User: The target is the toxin ParE1/3/4: MGTFTLTDDAKEDLKEVKAYSLQHWNSAITRVYLQGMRNTMQIVADNDMGIDISAETWPGILCWPYERHSFFFVRVKGVIQVIGILHQSRLPKVLLKRRPA

The starting nanobody, numbered sequentially along its chain, is: QLQLVESGGGLVQAGGSMRLSCAASGTESINIMGWHRQAPGKQRELVAKILGESTFYDDSVKGRFTISRDNTKNTVYLQMNSLKVEDTAVYYCAALTITPYLSAYWGQGTQVTVSS

Predicted starting complex, target first:
């Protein structure tokens, strides 16, 4: 059982994802994509999931992929706080190789 | 690119107070800032961090230390009260950026020594 929240920075990142998707596709595709991302955040919160990226950052930073993006978060007492969302083209290659199948 | 410069360390008697400052310079938007410390012979550990409006503290410092951020400057502070000898360590400022690129930055560290 878990909960997720987004920081203001993460909300701005999400707005940029939405804007890009609307520019290149349509509202129906965009709605499905964003809902899938939120669903994935909920699954990560519920299941104590996360790829530990302490070696690339600093202790306590986790990430998880969804489609063409990854979201970054911290976890405290069953809550994840999403702190940023980054397109896979901007990820370090070491993180791309660690994506779950 | 981002540079972090700590200041404010030194020698203080147990029970005393000290304030550390960390100034960030550069053009990147910072998602998290925080303080870590490393005592002799020990691993570096998180002391406090600030992200958005949220703060987090290691249990050993709760109620004694306060992290804050100056919104008009890229500066984070650590107010340390009721200092104990076990708080003796090198304190490091740290910052994390995510957009447009994932990067972690560390200061050079500042020594805090608490004497009895």
């Amino acid at each position: 059982m878990g909960t997720f929240t987004l920081t203001d920075d993460a909300k701005e990142d999400l707005k940029e994802v939405k804007a890009y998707s609307l520019q290149h596709w349509n509202s129906a595709i965009t709605r499905v994509y964003l809902q899938g991302m939120r669903n994935t955040m909920q699954i990560v919160a519920d299941n104590d999931m996360g790829i530990d990226i302490s070696a690339e950052t600093w202790p306590g930073i986790l990430c998880w992929p969804y489609e063409r993006h990854s979201f970054f978060f911290v976890r405290v007492k069953g809550v994840i706080q999403v702190i940023g969302i980054l397109h896979q083209s901007r990820l370090p290659k070491v993180l791309l190789k660690r994506r779950p199948a | 690119q981002l540079q972090l410069v700590e200041s404010g360390g030194g020698l203080v008697q147990a029970g005393g107070s000290m304030r550390l400052s960390c100034a960030a310079s550069g053009t990147e938007s910072i998602n998290i800032m925080g303080w870590h410390r490393q005592a002799p012979g020990k691993q570096r550990e998180l002391v406090a961090k600030i992200l958005g409006e949220s703060t987090f503290y290691d249990d050993s410092v709760k109620g004694r230390f306060t992290i804050s951020r100056d919104n008009t400057k890229n500066t984070v502070y650590l107010q340390m009260n009721s200092l104990k000898v076990e708080d003796t360590a090198v304190y490091y400022c740290a910052a994390l950026t995510i957009t447009p690129y994932l990067s972690a930055y560390w200061g050079q560290g500042t020594q805090v020594t608490v004497s009895s």

Reply: The structures and binding effects described here may be plausible, but all are computed rather than measured.

User: What does L51Y+I98R+P100L do to the nanobody?

Reply: Predicted affinity is far lower, so the starting design remains the reference. There, binder L51 rests against target Q81 and I83, binder I98 against target F72, I83 and G84, and binder P100 grazes target L86 and R90. The mutant has no reliable bound structure. Placing a charged arginine on a hydrophobic patch is probably costly, though the three effects cannot be separated.

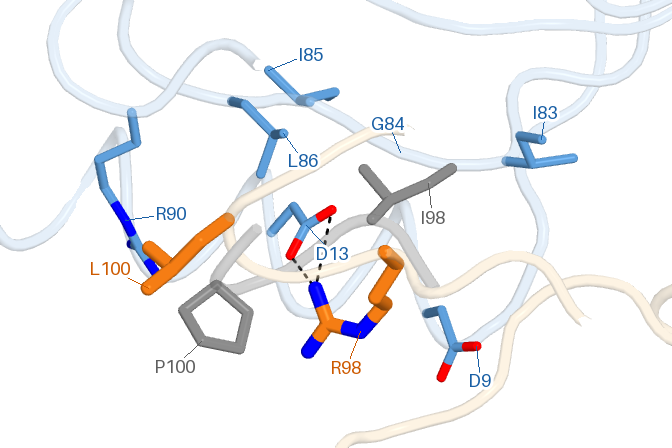
I98R and P100L near target I83, G84, L86 and R90, with old side chains gray, new ones orange and target residues blue. In every panel, a dashed line is a polar contact in that particular model; some don't hold up in repeat predictions, and the text doesn't count them.

User: What about T99S in CDR3?

Reply: It leaves predicted affinity about the same and is not kept. The threonine hydrogen-bonds to target D13, whereas serine only brushes target D13, E16, I85 and L86. That bond seems to add little, perhaps because water can satisfy the same groups.

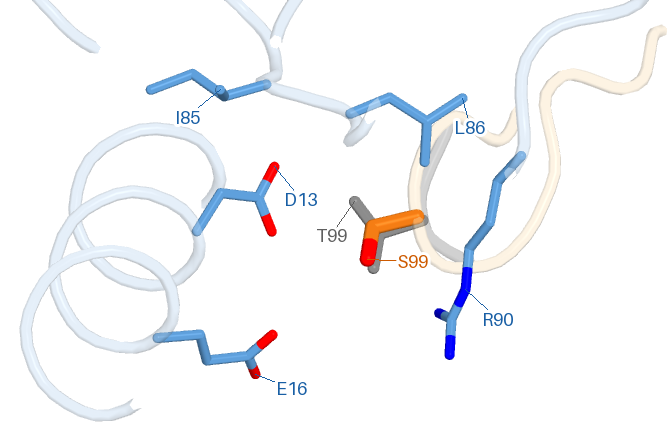
T99S beside target D13, E16, I85 and L86.

User: How does L51I in CDR2 fare?

Reply: Predicted affinity is higher, and this mutant becomes the reference. Leucine lies against target Q81 and I83, while isoleucine lies against V74 and I83. The hydrogen bond from binder S54 to target Q81 is lost. Isoleucine branches closer to the backbone, which may fit this hydrophobic strand surface well enough to outweigh the loss.

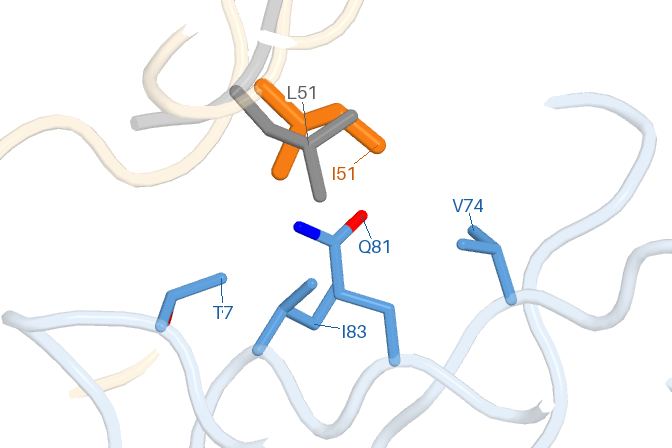
L51I among target V74, Q81 and I83.

User: And N31D+A95I+I98V?

Reply: This mutant has much lower predicted affinity and is discarded. In the reference, binder N31 hydrogen-bonds to the backbone of target I83, binder A95 skims target W58, and binder I98 covers the patch around target F72. No dependable pose shows what replaces these contacts. Aspartate lacks asparagine's donor group, isoleucine needs more room than alanine, and valine shortens the reach of position 98, so any of them could contribute.

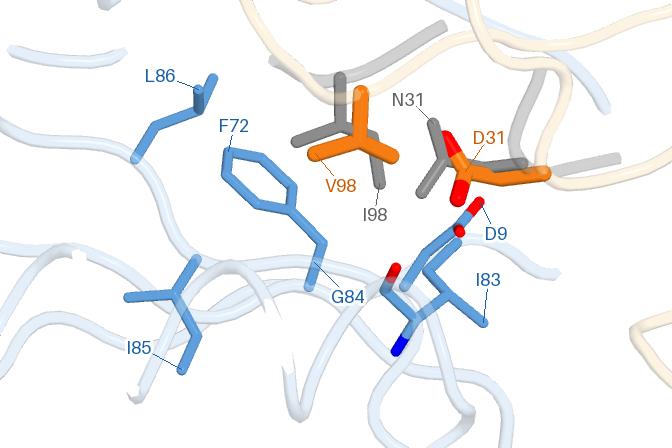
I98V and N31D with target D9, F72, I83 and G84.

User: What happens with I98W alone?

Reply: Predicted affinity falls steeply, so I98 stays. The isoleucine fits against target F72, I83 and G84, but with tryptophan the nanobody cannot be placed with confidence. Both are hydrophobic, which suggests that size and shape matter here and the indole ring is too large.

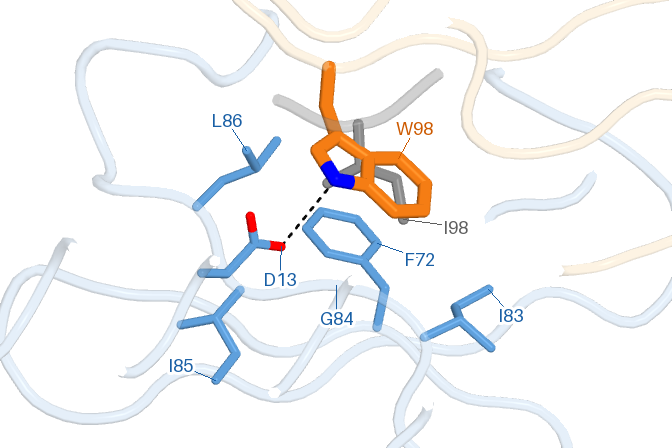
I98W next to target F72, I83 and G84.

User: What does N31H do in CDR1?

Reply: It lowers predicted affinity, and N31 is retained. Histidine leans on target D9 in place of asparagine's hydrogen bond to the target's I83 backbone, and binder T99 gains packing against target D13. These contacts apparently do not make up for a well-aligned bond to the strand.

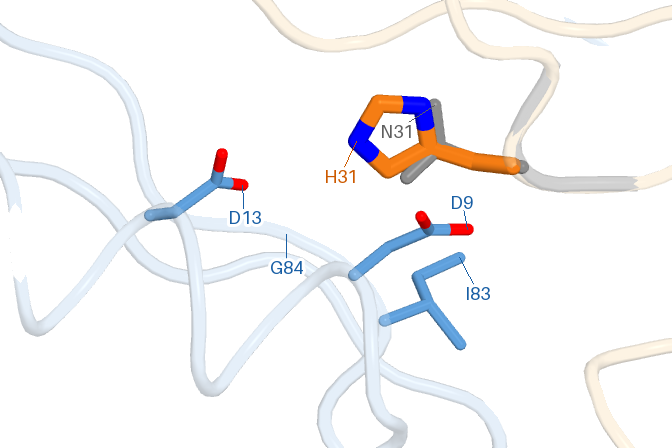
N31H near target D9, D13 and I83.

User: And G52E in CDR2?

Reply: Predicted affinity rises, making this the reference, with L51I+G52E. Glycine has no persistent contact, whereas glutamate lies along target T7 and hydrogen-bonds to the backbone of target D8. Its negative charge also comes close to that of D8, but the added packing and bond seem to outweigh the repulsion.

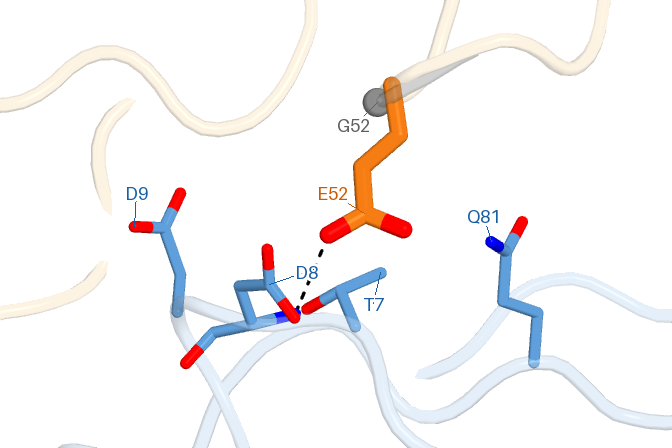
G52E beside target T7 and D8.

User: How does I51N+A94N+Y101D compare?

Reply: Its predicted affinity is far lower, and the reference stands. Binder I51 normally contacts target V74, Q81 and I83, while binder A94 and Y101 meet target W58 and R90, respectively. The mutant yields no trustworthy complex. Polar amides at 51 and 94 may be poor partners for largely nonpolar surfaces, though neither is tested alone.

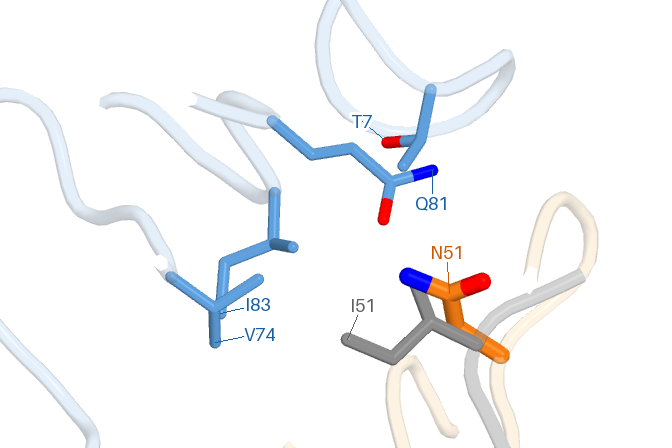
I51N overlaid on the reference pose, near target V74, Q81 and I83.

User: What comes of I32W+I51Q+F56T?

Reply: Predicted affinity is again much lower, and none is kept. In the reference, binder I32 touches target W58 and I83, binder I51 sits on the neighboring strands, and binder F56 covers target V76. The new contacts are uncertain. Added bulk at 32, polarity at 51 and loss of the ring at 56 could each disturb this hydrophobic face.

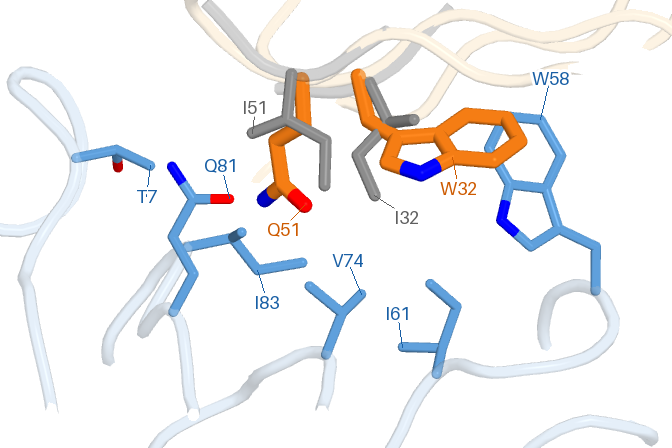
I32W and I51Q overlaid on the reference pose, with target W58, V74 and I83.

User: What about I32L+T99S+A104T?

Reply: Together they give higher predicted affinity, and all three join the reference. Binder L32 keeps the contact with target W58 but gives up I83, and binder S99 loses the bond to target D13. Where binder A104 touches target T57, threonine both packs against and hydrogen-bonds to target W58. Framework L46 of the binder also reaches that tryptophan. A fuller enclosure of W58 is a plausible explanation, but no single substitution can take the credit.

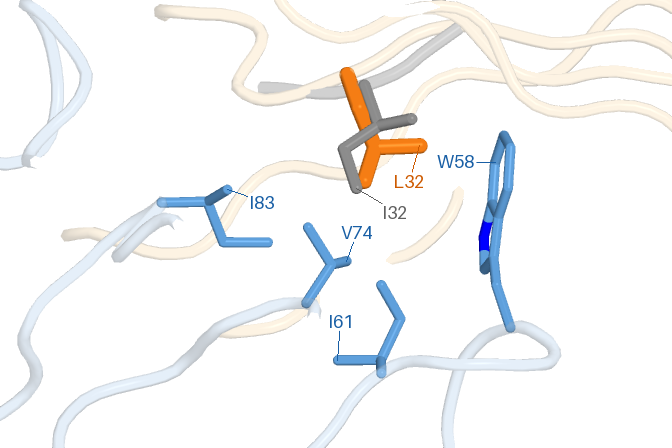
I32L with target W58, I61 and I83.

User: What is the effect of L96I?

Reply: Predicted affinity drops sharply, so L96 stays. Leucine presses against target W58, while isoleucine meets target P65 instead. Binder L46 loses target P59, and binder K49 loses both its contact with target W58 and its hydrogen bond to the P59 backbone. Moving the side chain's branch point appears to shift how the nanobody sits on this whole loop.

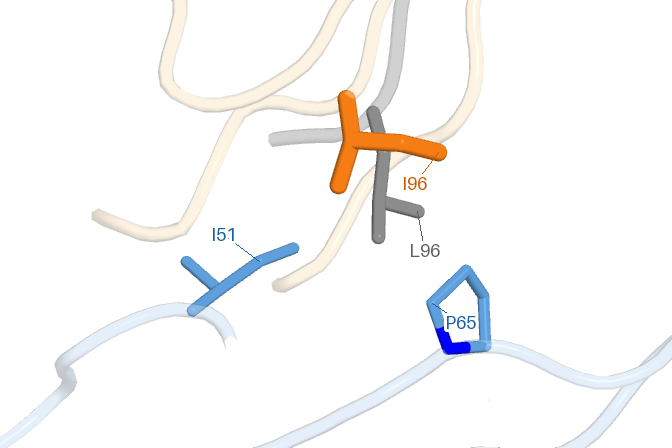
L96I near target I51 and P65, with the reference binder overlaid on the mutant's pose.

User: And N31I?

Reply: The mutant is far lower in predicted affinity and is set aside. Isoleucine touches target D9 and I83, but its side chain cannot form asparagine's hydrogen bond to the I83 backbone. The bond from binder T104 to target W58 also disappears. Since histidine loses the same backbone bond, asparagine's polar geometry probably matters more here than added packing.

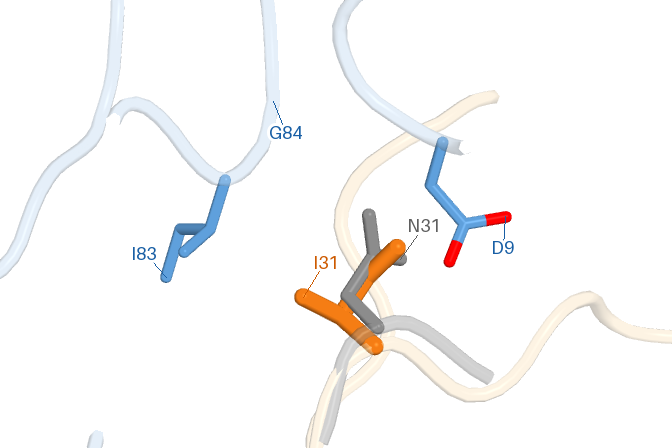
N31I beside target D9, I83 and G84.

User: How does G34Y+E52I+L96D turn out?

Reply: Predicted affinity is much lower, leaving the reference as it is. There, binder G34 lightly touches target W58, binder L96 packs against it, and binder E52 engages target T7 and D8. No convincing pose emerges for the mutant. Tyrosine might crowd W58, aspartate would put a charge against its ring, and isoleucine cannot replace glutamate's hydrogen bond.

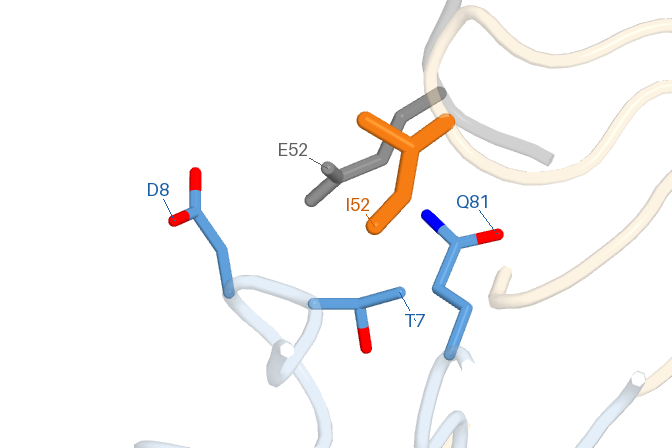
E52I overlaid on the reference pose, by target T7 and D8.

User: What does Y101D do by itself?

Reply: Predicted affinity is essentially unchanged, and Y101 remains. Tyrosine's packing against target R90 becomes a salt bridge, the backbone of binder P100 gains a hydrogen bond to R90, and binder F56 picks up target V74. The new interactions may only offset the lost ring contact and the cost of drawing charges out of water. This also points toward the asparagines as the likelier problem in I51N+A94N+Y101D.

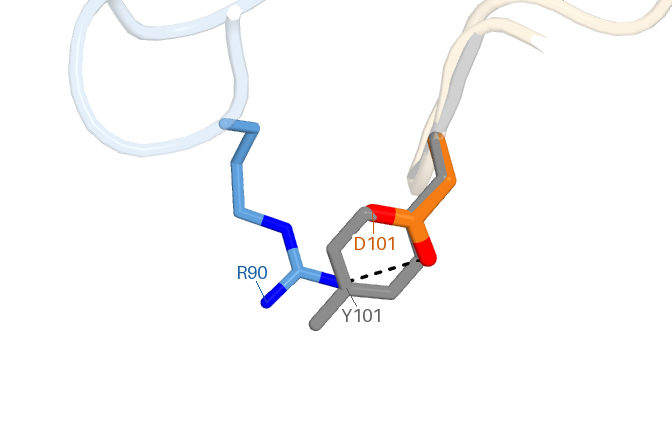
Y101D beside target R90.

User: And I51Y?

Reply: It brings a large fall in predicted affinity, so I51 is kept. Isoleucine nestles against target V74 and I83, whereas the tyrosine mutant has no well-defined binding position. The site seems to suit a compact aliphatic side chain, consistent with the poor showing of the combinations carrying tyrosine, asparagine or glutamine here.

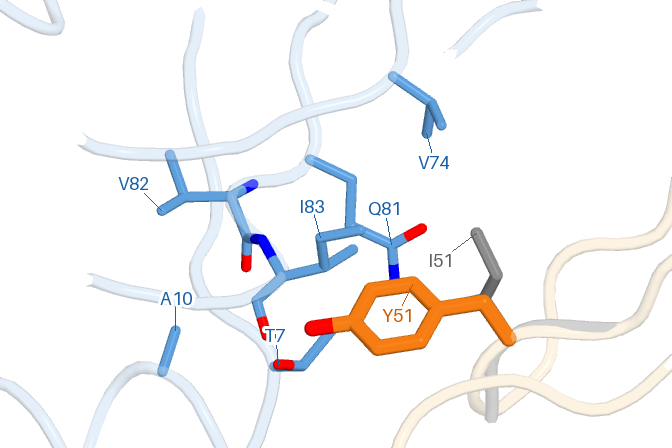
I51Y overlaid on the reference pose, among target V74, Q81 and I83.

User: What happens with L32G+L96Y+P100L?

Reply: Predicted affinity ends up far lower, and nothing is carried forward. Binder L32 and L96 both contact target W58 in the reference, and binder P100 rests on target R90. The mutant's placement is unresolved. Removing one leucine side chain and swapping the other for a bulky ring could spoil the fit around W58, while losing proline may loosen CDR3.

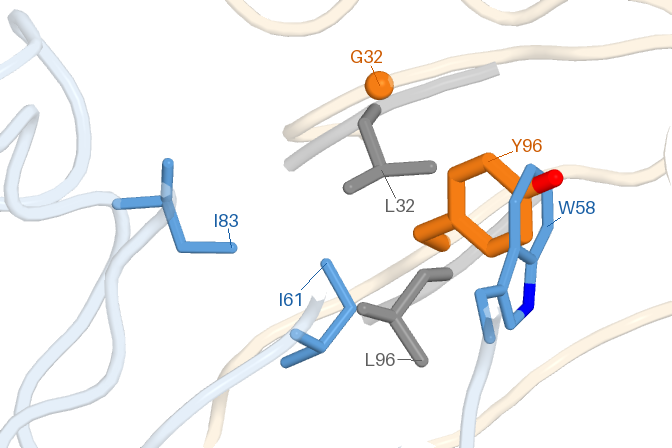
L96Y and L32G overlaid on the reference pose, with target W58, I61 and I83.

User: How about E28S+L32I+P100R?

Reply: Predicted affinity is lower, so the reference holds. Binder position 28 makes no lasting contact either way. Binder I32 touches target I83 as well as W58, and binder R100 replaces proline's packing against target R90 with a backbone hydrogen bond. Binder L96 gains target I61 and binder S99 bonds to target D13, but binder Y101 loses target R90, and binder T104 loses both packing and bonding to target W58. Those losses may dominate, though the responsible substitution is unclear.

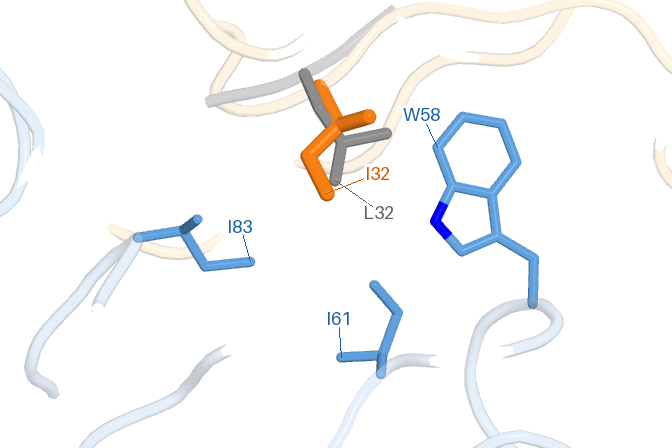
L32I near target W58, I61 and I83.

User: What does E52D+Y101F+T104N give?

Reply: It gives far lower predicted affinity and is not adopted. In the reference, binder E52 bonds to the target's D8 backbone, binder Y101 lies against target R90, and binder T104 holds target W58. Without a reliable mutant structure, explanations are tentative: aspartate may be too short to make the bond while still being repelled by D8, and asparagine lacks threonine's methyl group for packing.

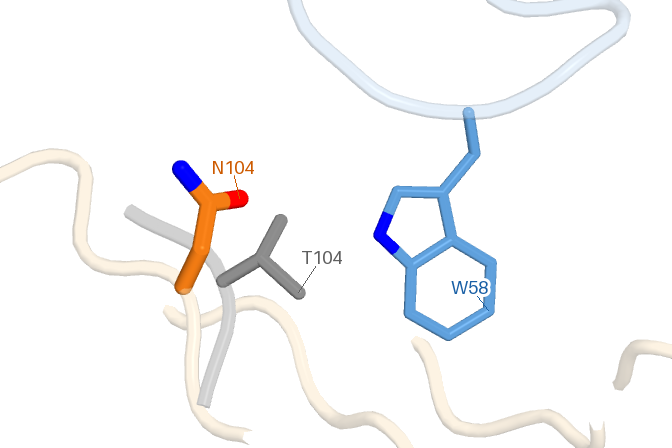
T104N overlaid on the reference pose, beside target W58.

User: And Y101L?

Reply: Predicted affinity stays about level, and the reference keeps Y101. Leucine gives up tyrosine's contact with target R90 and finds no stable partner. Binder L96 gains target I61, while binder T104 loses its hydrogen bond to target W58. As with Y101D, position 101 looks tolerant, and the T104 bond does not appear essential by itself.

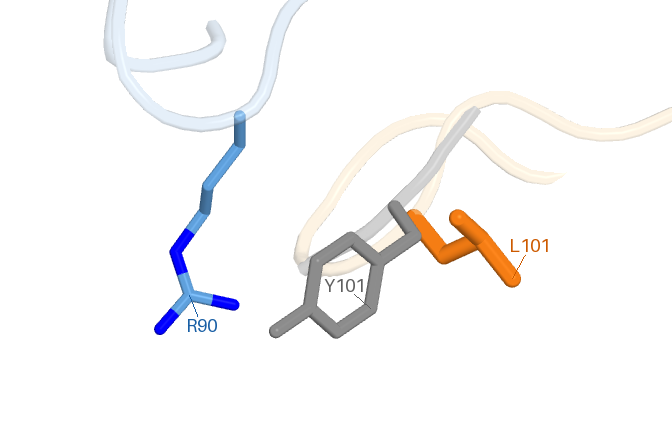
Y101L near target R90.

User: Which design is best overall?

Reply: The reference carrying I32L+L51I+G52E+T99S+A104T, with far higher predicted affinity than the start and a confidently modelled interface: QLQLVESGGGLVQAGGSMRLSCAASGTESINLMGWHRQAPGKQRELVAKIIEESTFYDDSVKGRFTISRDNTKNTVYLQMNSLKVEDTAVYYCAALTISPYLSTYWGQGTQVTVSS

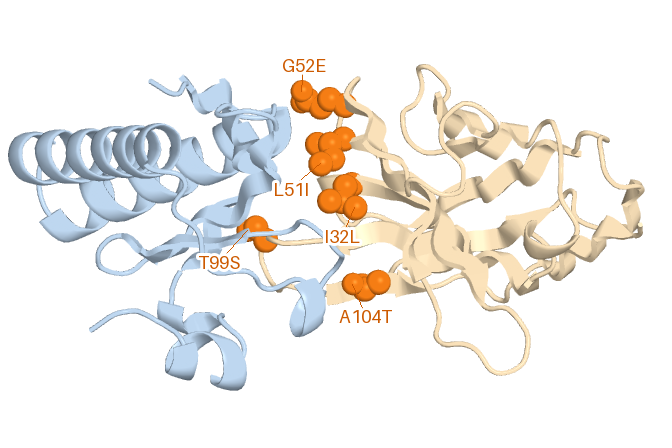
The whole final complex, with the target pale blue, the binder pale orange and the side chains that differ from the start as orange spheres.

User: What does this target want from a binder?

Reply: The predictions favor a close enclosure of target W58 by binder L32, H36, L46, K49, A94, L96 and T104, with K49 also bonding to the target's P59 backbone. Shape matters especially at 96, where even isoleucine is strongly disfavored.

On the target's hydrophobic strands, they favor isoleucine at binder 51 against target V74 and I83, and at binder 98 against target F72, I83 and G84. Binder F56 and L102 extend this nonpolar face. The preferred polar side chains reach the target's backbone, with binder N31 bonding to I83 and binder E52 to D8.

Binder positions 99 and 101 tolerate the single substitutions tried, and a salt bridge to target R90 brings no clear predicted gain. The changes to avoid are large aromatics at 51 or 98, replacements for N31 that lose its backbone bond and, less certainly, new charge, bulk or gaps around target W58.